How does a small binding protein grip a surface that is part oily and part charged? The target, an ANTAR domain-containing protein from an unclassified Mycobacterium, offers helices and a connecting loop where hydrophobic side chains sit among acids and bases. A binder must cover the oily patches while finding partners for any polar groups it buries.

Target sequence: MDGDARMLDRAEGVLIALRRCTIEAAFGEIVAASKRHRIPTLRIASALVALVQGAPPDDDATAAARYEWGTLLESLPVSSERVTPS

Starting nanobody: QVQLVESGGGLVQAGGSLRLSCAASGRTSSIVIMGWFRQAPGKERESVAAISWSTGITHYADSVKGRFTISRDNSKNTVYLQMNSLKPEDTAVYYCAADSGDVTTIGEGQAYWGQGTQVTVSS

Structure prediction before any mutation:
């Protein structure tokens, strides 16, 4: 299984759950975000998934994902599995 | 390294049809998404259609929905764009694009672009 294909599928699943949209709409939203920010589609998909997990890197893809989906993600519960400095 | 070669462009009258083809070669096993973009003179490049390689899920720009159809042939690493009911505003250079993963780093990827093929729709 191609890990990048799975990452795209995960990002689509996040959007389906949060927007209650079709998978085609979720796919299109990720592609549109990619083109709006001029960031490869797989990088922005990975950034969305990383944002949901709560440990995103500090890079341009993460900034783009925050722009696109930051407000949508604010309502998500926070798991104890998030990385915290000890 | 992925190379993309478009074909099928040309001059057509409004209301006509064209079919574009894009053949991928090189390290094609890591391709995840293929699609078509277009750029008219003086305008930014815009997405026309995209297809997820593994699932076949598609997306279309609103301006082409119902007129254009993207499809793939997995045995040939080829994607097609069937363009029906063409309008003068469809005139543009059409680019094939692929999003390819990094075999060592999931969530990293690179976009590849073809050289483009001219589509001109006369009124």

All structures here are computed, and every outcome is judged from those models, with nothing measured. Residues are numbered sequentially along each chain, without an antibody numbering scheme. Mutations are always in the binder, whose variable loops are CDR1, CDR2 and CDR3. Each step is compared with the reference, the best design up to that point.

## Step 1: Position 101

What does asparagine in place of Gly101 do in CDR3?

Prediction: The design ranks lower. Asn101 rests against target Leu42, which glycine only grazes, but binder Gly107 loses its backbone hydrogen bond to target Asp4. The added contact may come at the expense of the loop's shape. The starting design remains the reference.

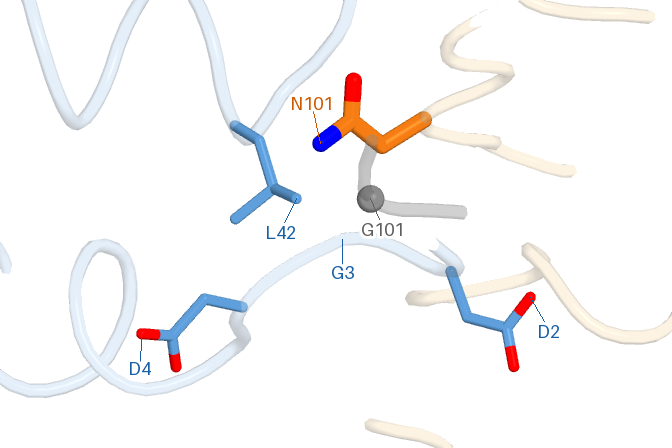
Asparagine in place of Gly101 near target Asp4 and Leu42, with the old side chain gray, the new one orange and target residues blue. Throughout, dashed lines are the polar contacts of just the one model drawn; only those that persist from model to model count as bonds in the text.

## Step 2: Across the three loops

What follows from methionine in place of Val32, tryptophan in place of Ile33, tyrosine in place of Ser54 and lysine in place of Glu108?

Prediction: The variant ranks far lower, and no reliable binding arrangement emerges. In the reference, Val32 and Ile33 cover target residues including Leu8, Phe27 and Leu42, while Glu108 pairs with target Arg43. Crowding and charge reversal are plausible causes, but cannot be separated.

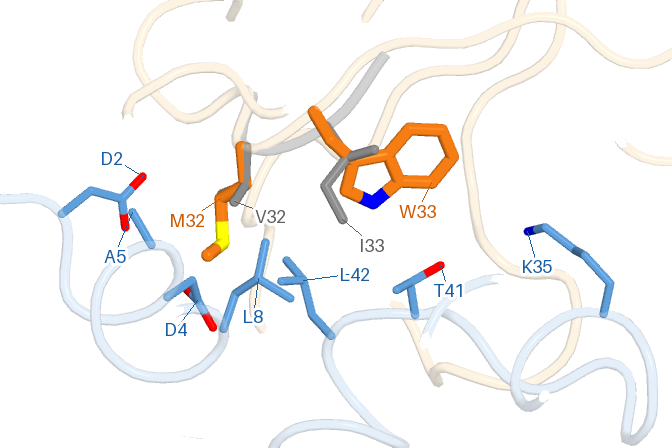
Methionine in place of Val32 and tryptophan in place of Ile33, overlaid on the earlier pose near target Ala5, Leu8, Thr41 and Leu42.

## Step 3: CDR2 and CDR3

How does the binder fare with lysine in place of Ser52, glutamate in place of Asp99, proline in place of Gly101 and serine in place of Val103?

Prediction: It ranks higher and becomes the reference. Lys52 keeps serine's contact with target Phe27, reaches Leu8 and forms salt bridges with Asp9 and Glu12. Glu99 retains hydrogen bonds to target Thr41 and adds one to the Leu42 backbone. Pro101 meets target Gly3, while Ser103 has no lasting partner.

The binder shifts, giving up the salt bridge from its Glu108 to target Arg43. The new polar contacts probably outweigh that loss, though the mutations share the credit.

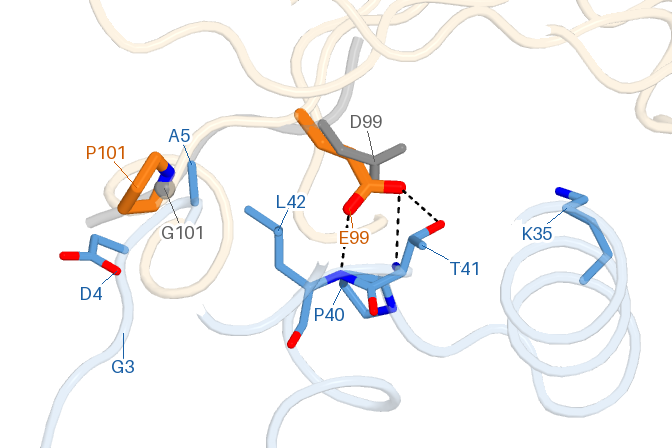
Glutamate in place of Asp99 and proline in place of Gly101, with target Gly3, Pro40, Thr41 and Leu42.

## Step 4: Position 57

What is the effect of histidine in place of Ile57 in CDR2?

Prediction: Predicted binding is improved, and the mutation is carried forward. Both side chains touch target Ile23, Glu24 and Phe27, while nearby binder His59 trades Phe27 for Ala32. A flat, polar ring may suit this partly acidic patch, but the contacts alone do not explain the gain.

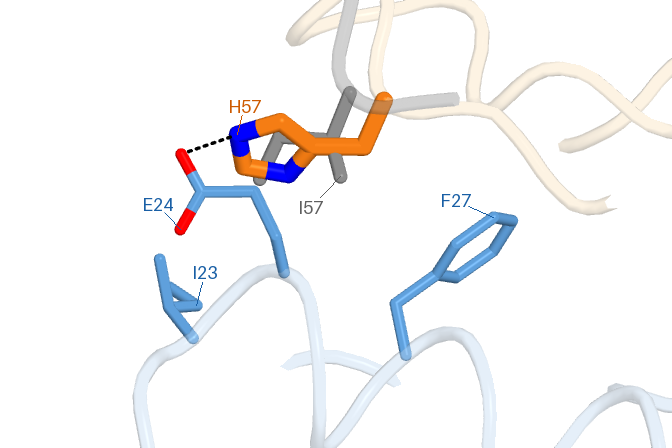
Histidine in place of Ile57, beside target Ile23, Glu24 and Phe27.

## Step 5: Positions 33, 59, 101 and 109

What happens with valine in place of Ile33, arginine in place of His59, serine in place of Pro101 and arginine in place of Gly109?

Prediction: Predicted affinity falls, so the reference stands. Val33 exchanges target Leu8 and Thr41 for Phe27, and Ser101 loosens proline's contact with target Asp4 and Ala5. Arg59 keeps histidine's partners, and Arg109 finds none. Binder Glu99 gains a salt bridge to target Lys35 but releases Leu42. Weaker packing may outweigh the gains.

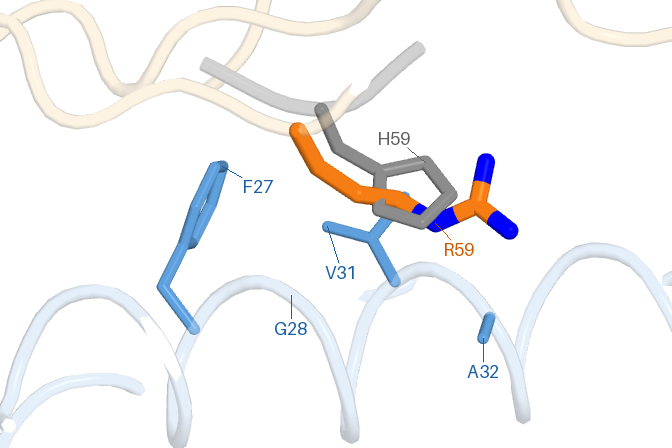
Arginine in place of His59, with target Gly28, Val31 and Ala32.

## Step 6: Positions 51, 58, 59 and 101

What comes of tyrosine in place of Ile51, leucine in place of Thr58, methionine in place of His59 and methionine in place of Pro101?

Prediction: The design ranks far lower, with no dependable model of the complex. In the reference, Ile51 and Thr58 only brush target Phe27, whereas His59 and Pro101 lie against target helices. Disturbed loop shapes are possible, but no single cause can be identified.

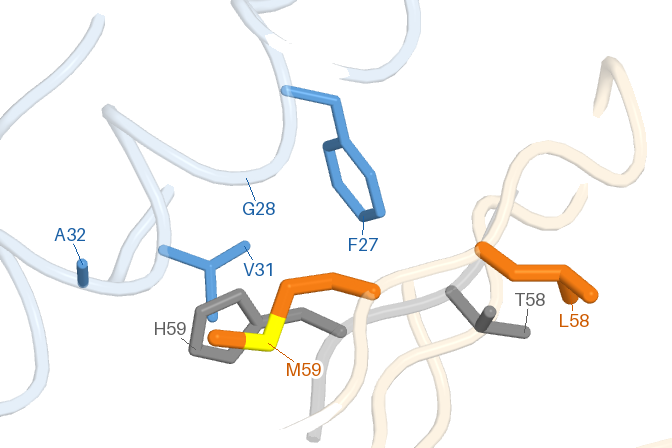
Methionine in place of His59 and leucine in place of Thr58, near target Phe27, Gly28, Val31 and Ala32.

## Step 7: CDR1 and CDR3

Where does the design rank with leucine in place of Val32, asparagine in place of Thr105, tyrosine in place of Glu108 and valine in place of Gln110?

Prediction: It ranks higher, and all four mutations enter the reference. Leu32 keeps target Leu42 and exchanges Ala5 for Leu8, a good hydrophobic match. Two previously idle positions engage the target loop: Asn105 hydrogen-bonds to the Arg38 backbone and touches Pro40, while Tyr108 lies against Arg38. Val110 gives up glutamine's hydrogen bond to target Arg43.

Elsewhere, binder Glu99 pairs with target Lys35, and binder Thr58 bonds to target Glu24. Those contacts also appear in step 5, so they evidently do not guarantee a gain.

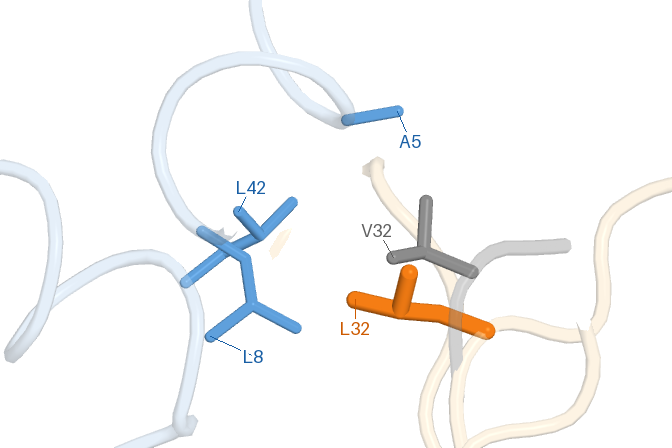
Leucine in place of Val32, with target Ala5, Leu8 and Leu42.

## Step 8: Position 105

What does isoleucine in place of Asn105 change?

Prediction: Predicted binding is greatly reduced. Isoleucine still touches target Pro40 but cannot replace the amide's hydrogen bond to the target Arg38 backbone. With only one mutation involved, that polar contact looks important.

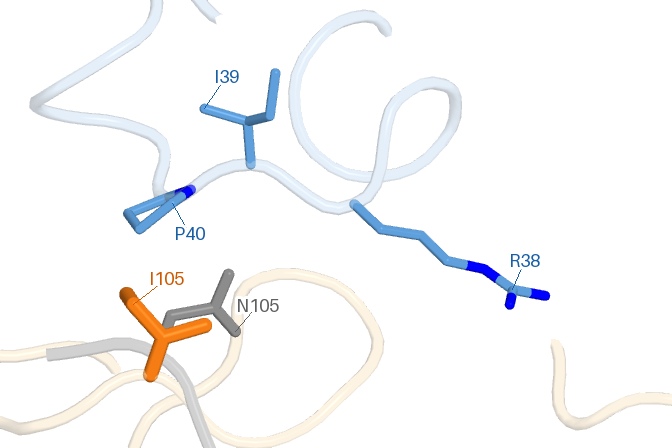
Isoleucine in place of Asn105, beside target Arg38, Ile39 and Pro40.

## Step 9: CDR1 and CDR2

What results from leucine in place of Ile33, isoleucine in place of Ala50, tyrosine in place of His57 and valine in place of Thr58?

Prediction: Predicted affinity falls sharply. Leu33 and Tyr57 keep their predecessors' partners, and Ile50 gains contact with target Val31. Val58 preserves a backbone hydrogen bond to target Glu24 but lacks threonine's hydroxyl for the side-chain bond. That loss may contribute, although the contacts hardly explain so large a drop.

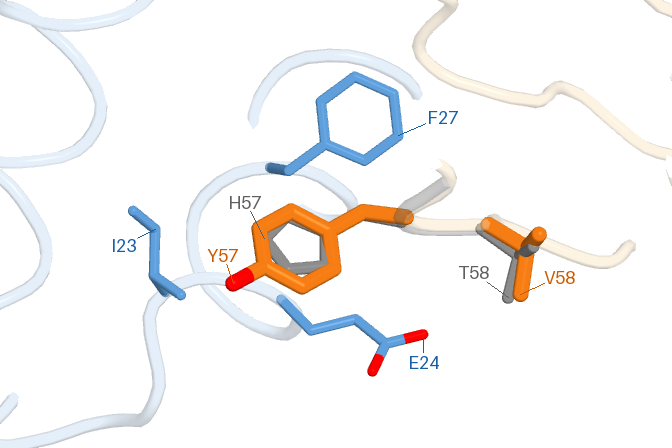
Tyrosine in place of His57 and valine in place of Thr58, with target Ile23, Glu24 and Phe27.

## Step 10: Positions 32, 59, 104 and 108

How does the interface respond to alanine in place of Leu32, tyrosine in place of His59, glutamate in place of Thr104 and arginine in place of Tyr108?

Prediction: The variant ranks far lower. Ala32 falls short of target Leu8, Tyr59 loses histidine's hydrogen bond to the target Gly28 backbone, and Glu104 has no stable partner. As the binder shifts, Arg108 leaves target Arg38 and pairs with target Asp59, but also approaches positively charged Arg43. Several losses probably add up.

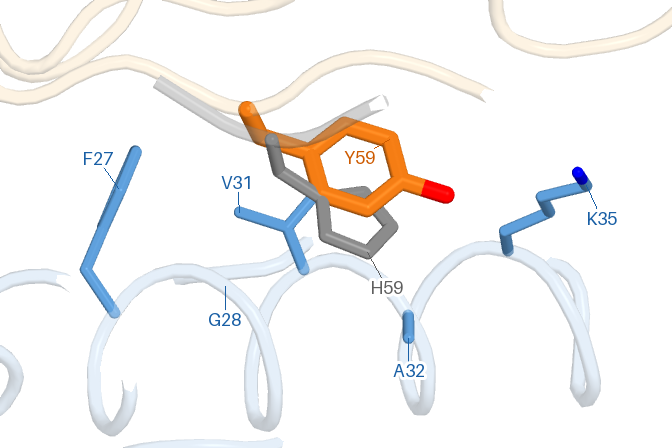
Tyrosine in place of His59, near target Gly28, Val31 and Lys35.

## Step 11: Positions 33, 56, 108 and 109

What about leucine in place of Ile33, aspartate in place of Gly56, tryptophan in place of Tyr108 and tyrosine in place of Gly109?

Prediction: Predicted binding is much reduced. Leu33 loses target Phe27, Asp56 makes no lasting contact, and Trp108 stays against target Arg38. Tyr109 spreads over the target loop but forfeits glycine's backbone hydrogen bond with Arg38. The salt bridge from binder Glu99 to target Lys35 also disappears. Extra bulk seems a poor trade for these polar contacts.

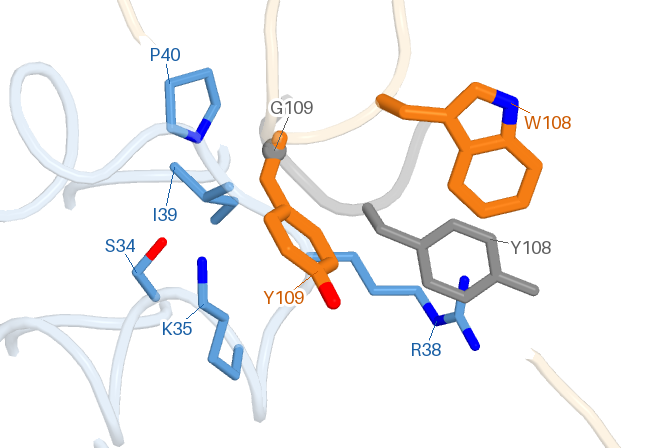
Tyrosine in place of Gly109 and tryptophan in place of Tyr108, with target Lys35, Arg38, Ile39 and Pro40.

## Step 12: Position 32

How does tyrosine in place of Leu32 compare?

Prediction: It ranks lower. Tyrosine keeps contact with target Leu42 and adds a hydrogen bond to its backbone, but loses Leu8. Touching both target leucines appears more valuable than the extra bond.

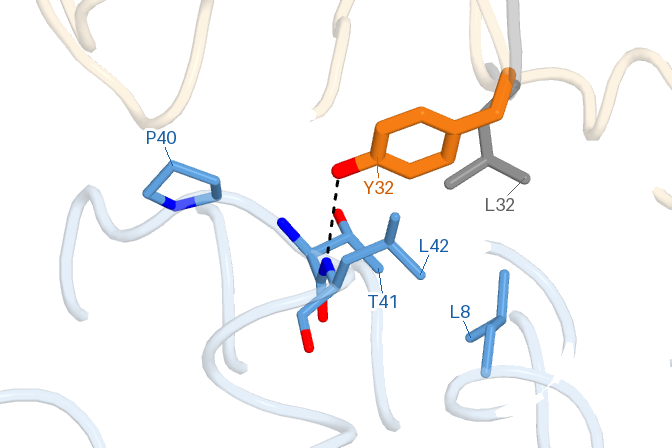
Tyrosine in place of Leu32, near target Leu8, Thr41 and Leu42.

## Step 13: Positions 32, 51, 99 and 108

What follows from histidine in place of Leu32, methionine in place of Ile51, aspartate in place of Glu99 and phenylalanine in place of Tyr108?

Prediction: The design ranks far lower, and its placement on the target is too uncertain to read contacts from. The mutations alter both the hydrophobic contact at Leu32 and the acid linking target Lys35 and Thr41. Either could matter.

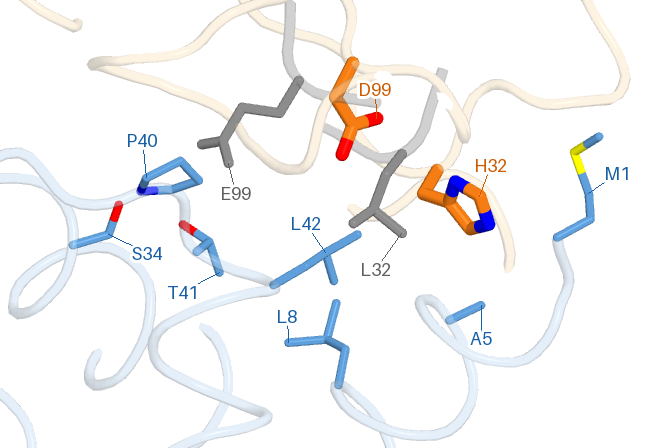
Aspartate in place of Glu99 and histidine in place of Leu32, with target Leu8, Thr41 and Leu42.

## Step 14: Position 109

What does leucine in place of Gly109 do?

Prediction: Predicted affinity drops steeply. The backbone hydrogen bond with target Arg38 disappears, and leucine settles against target Leu42 and Arg43 as the binder moves. Binder Leu32 loses target Leu8, and binder His57 loses Phe27. The original fit may leave no room for a side chain here.

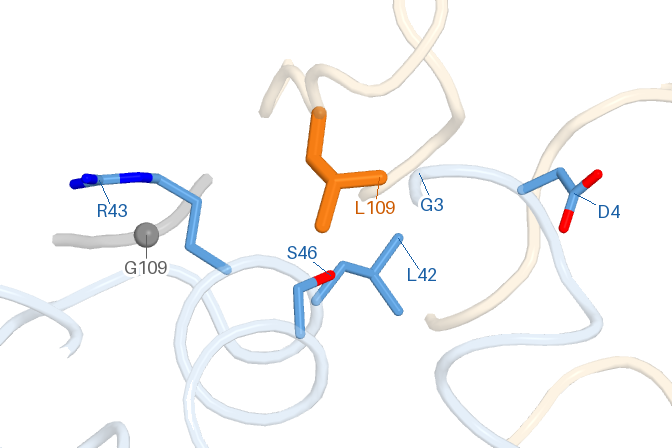
Leucine in place of Gly109 near target Leu42 and Arg43, with the old binder overlaid on the new pose.

## Step 15: Position 108

What happens with arginine in place of Tyr108 on its own?

Prediction: The variant ranks far lower. Arginine abandons target Arg38 and lies beside target Arg43, a like charge. The binder shifts, losing the salt bridge from its Glu99 to target Lys35. Repulsion and the missing aromatic contact are likely causes, and may also contribute in step 10.

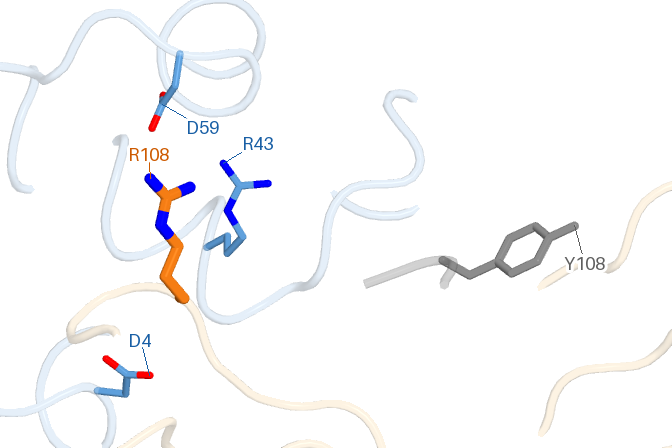
Arginine in place of Tyr108 near target Arg43 and Asp59, with the old binder overlaid on the new pose.

## Step 16: Position 99

And aspartate in place of Glu99 alone?

Prediction: Predicted binding is strongly reduced. Aspartate has the same charge but is one carbon shorter, and it loses the salt bridge to target Lys35 and the hydrogen bonds to Thr41. The starting design's aspartate does reach Thr41, so the length required probably depends on how the binder sits.

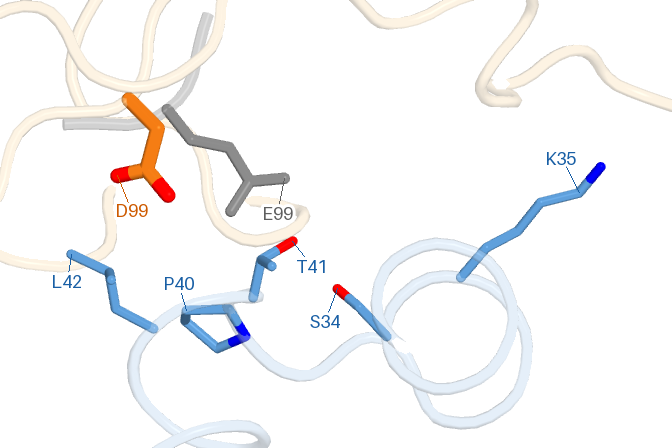
Aspartate in place of Glu99, with target Lys35, Thr41 and Leu42.

## Step 17: Position 109

How does the design fare with lysine in place of Gly109?

Prediction: It ranks far lower. Lysine finds no consistent partner, and the backbone bond with target Arg38 is lost. The binder moves, separating its Leu32 from target Leu8 and its Glu99 from target Lys35. Since tyrosine and leucine lose the same backbone bond, glycine's small size or flexibility is probably what permits it.

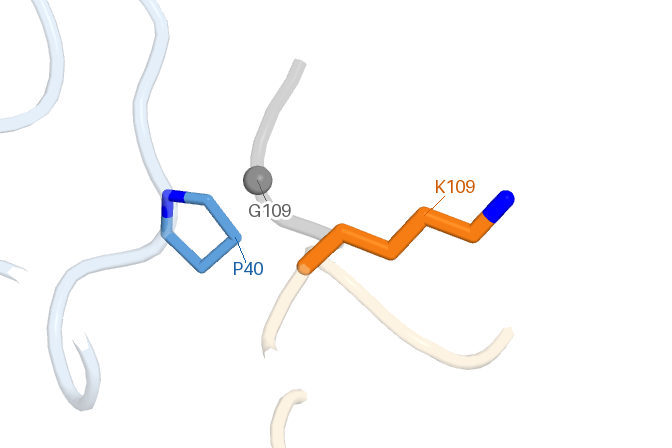
Lysine in place of Gly109 near target Pro40, with the old binder overlaid on the new pose.

## The resulting design

The best design overall combines the mutations of steps 3, 4 and 7. It ranks far higher than the start, and its interface is predicted with confidence.

Final sequence: QVQLVESGGGLVQAGGSLRLSCAASGRTSSILIMGWFRQAPGKERESVAAIKWSTGHTHYADSVKGRFTISRDNSKNTVYLQMNSLKPEDTAVYYCAAESPDSTNIGYGVAYWGQGTQVTVSS

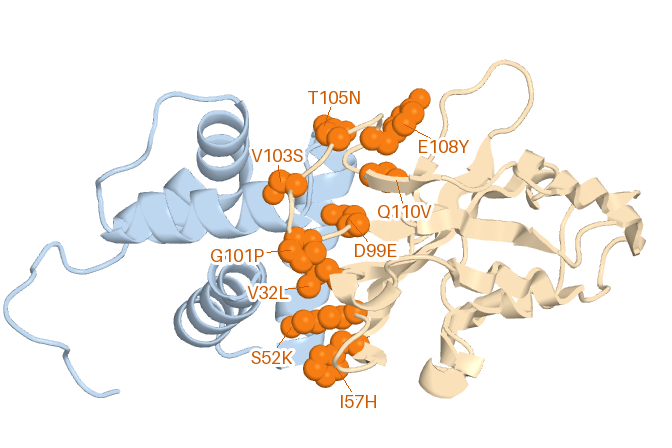
The final complex, with the target pale blue, the binder pale orange and side chains that differ from the start as orange spheres.

What does this target want from a binder? Along its helices, the predictions favor a medium-sized aliphatic side chain at binder position 32, spanning target Leu8 and Leu42, with Ile33 against target Phe27 and Thr41. In CDR2 they favor His57 over isoleucine. They also support keeping Lys52 for target Asp9 and Glu12, Thr58 for Glu24 and His59 for the Gly28 backbone, though these three are never changed alone.

Around the target loop, the models favor an acid at binder position 99 long enough to join target Lys35 and Thr41. Target Arg38 is best met by an amide at binder position 105, an aromatic ring at 108 and glycine at 109. The predictions argue against a shorter acid at 99, a purely hydrophobic residue at 105, positive charge at 108, added bulk at 109, and any replacement at 32 that lets go of target Leu8.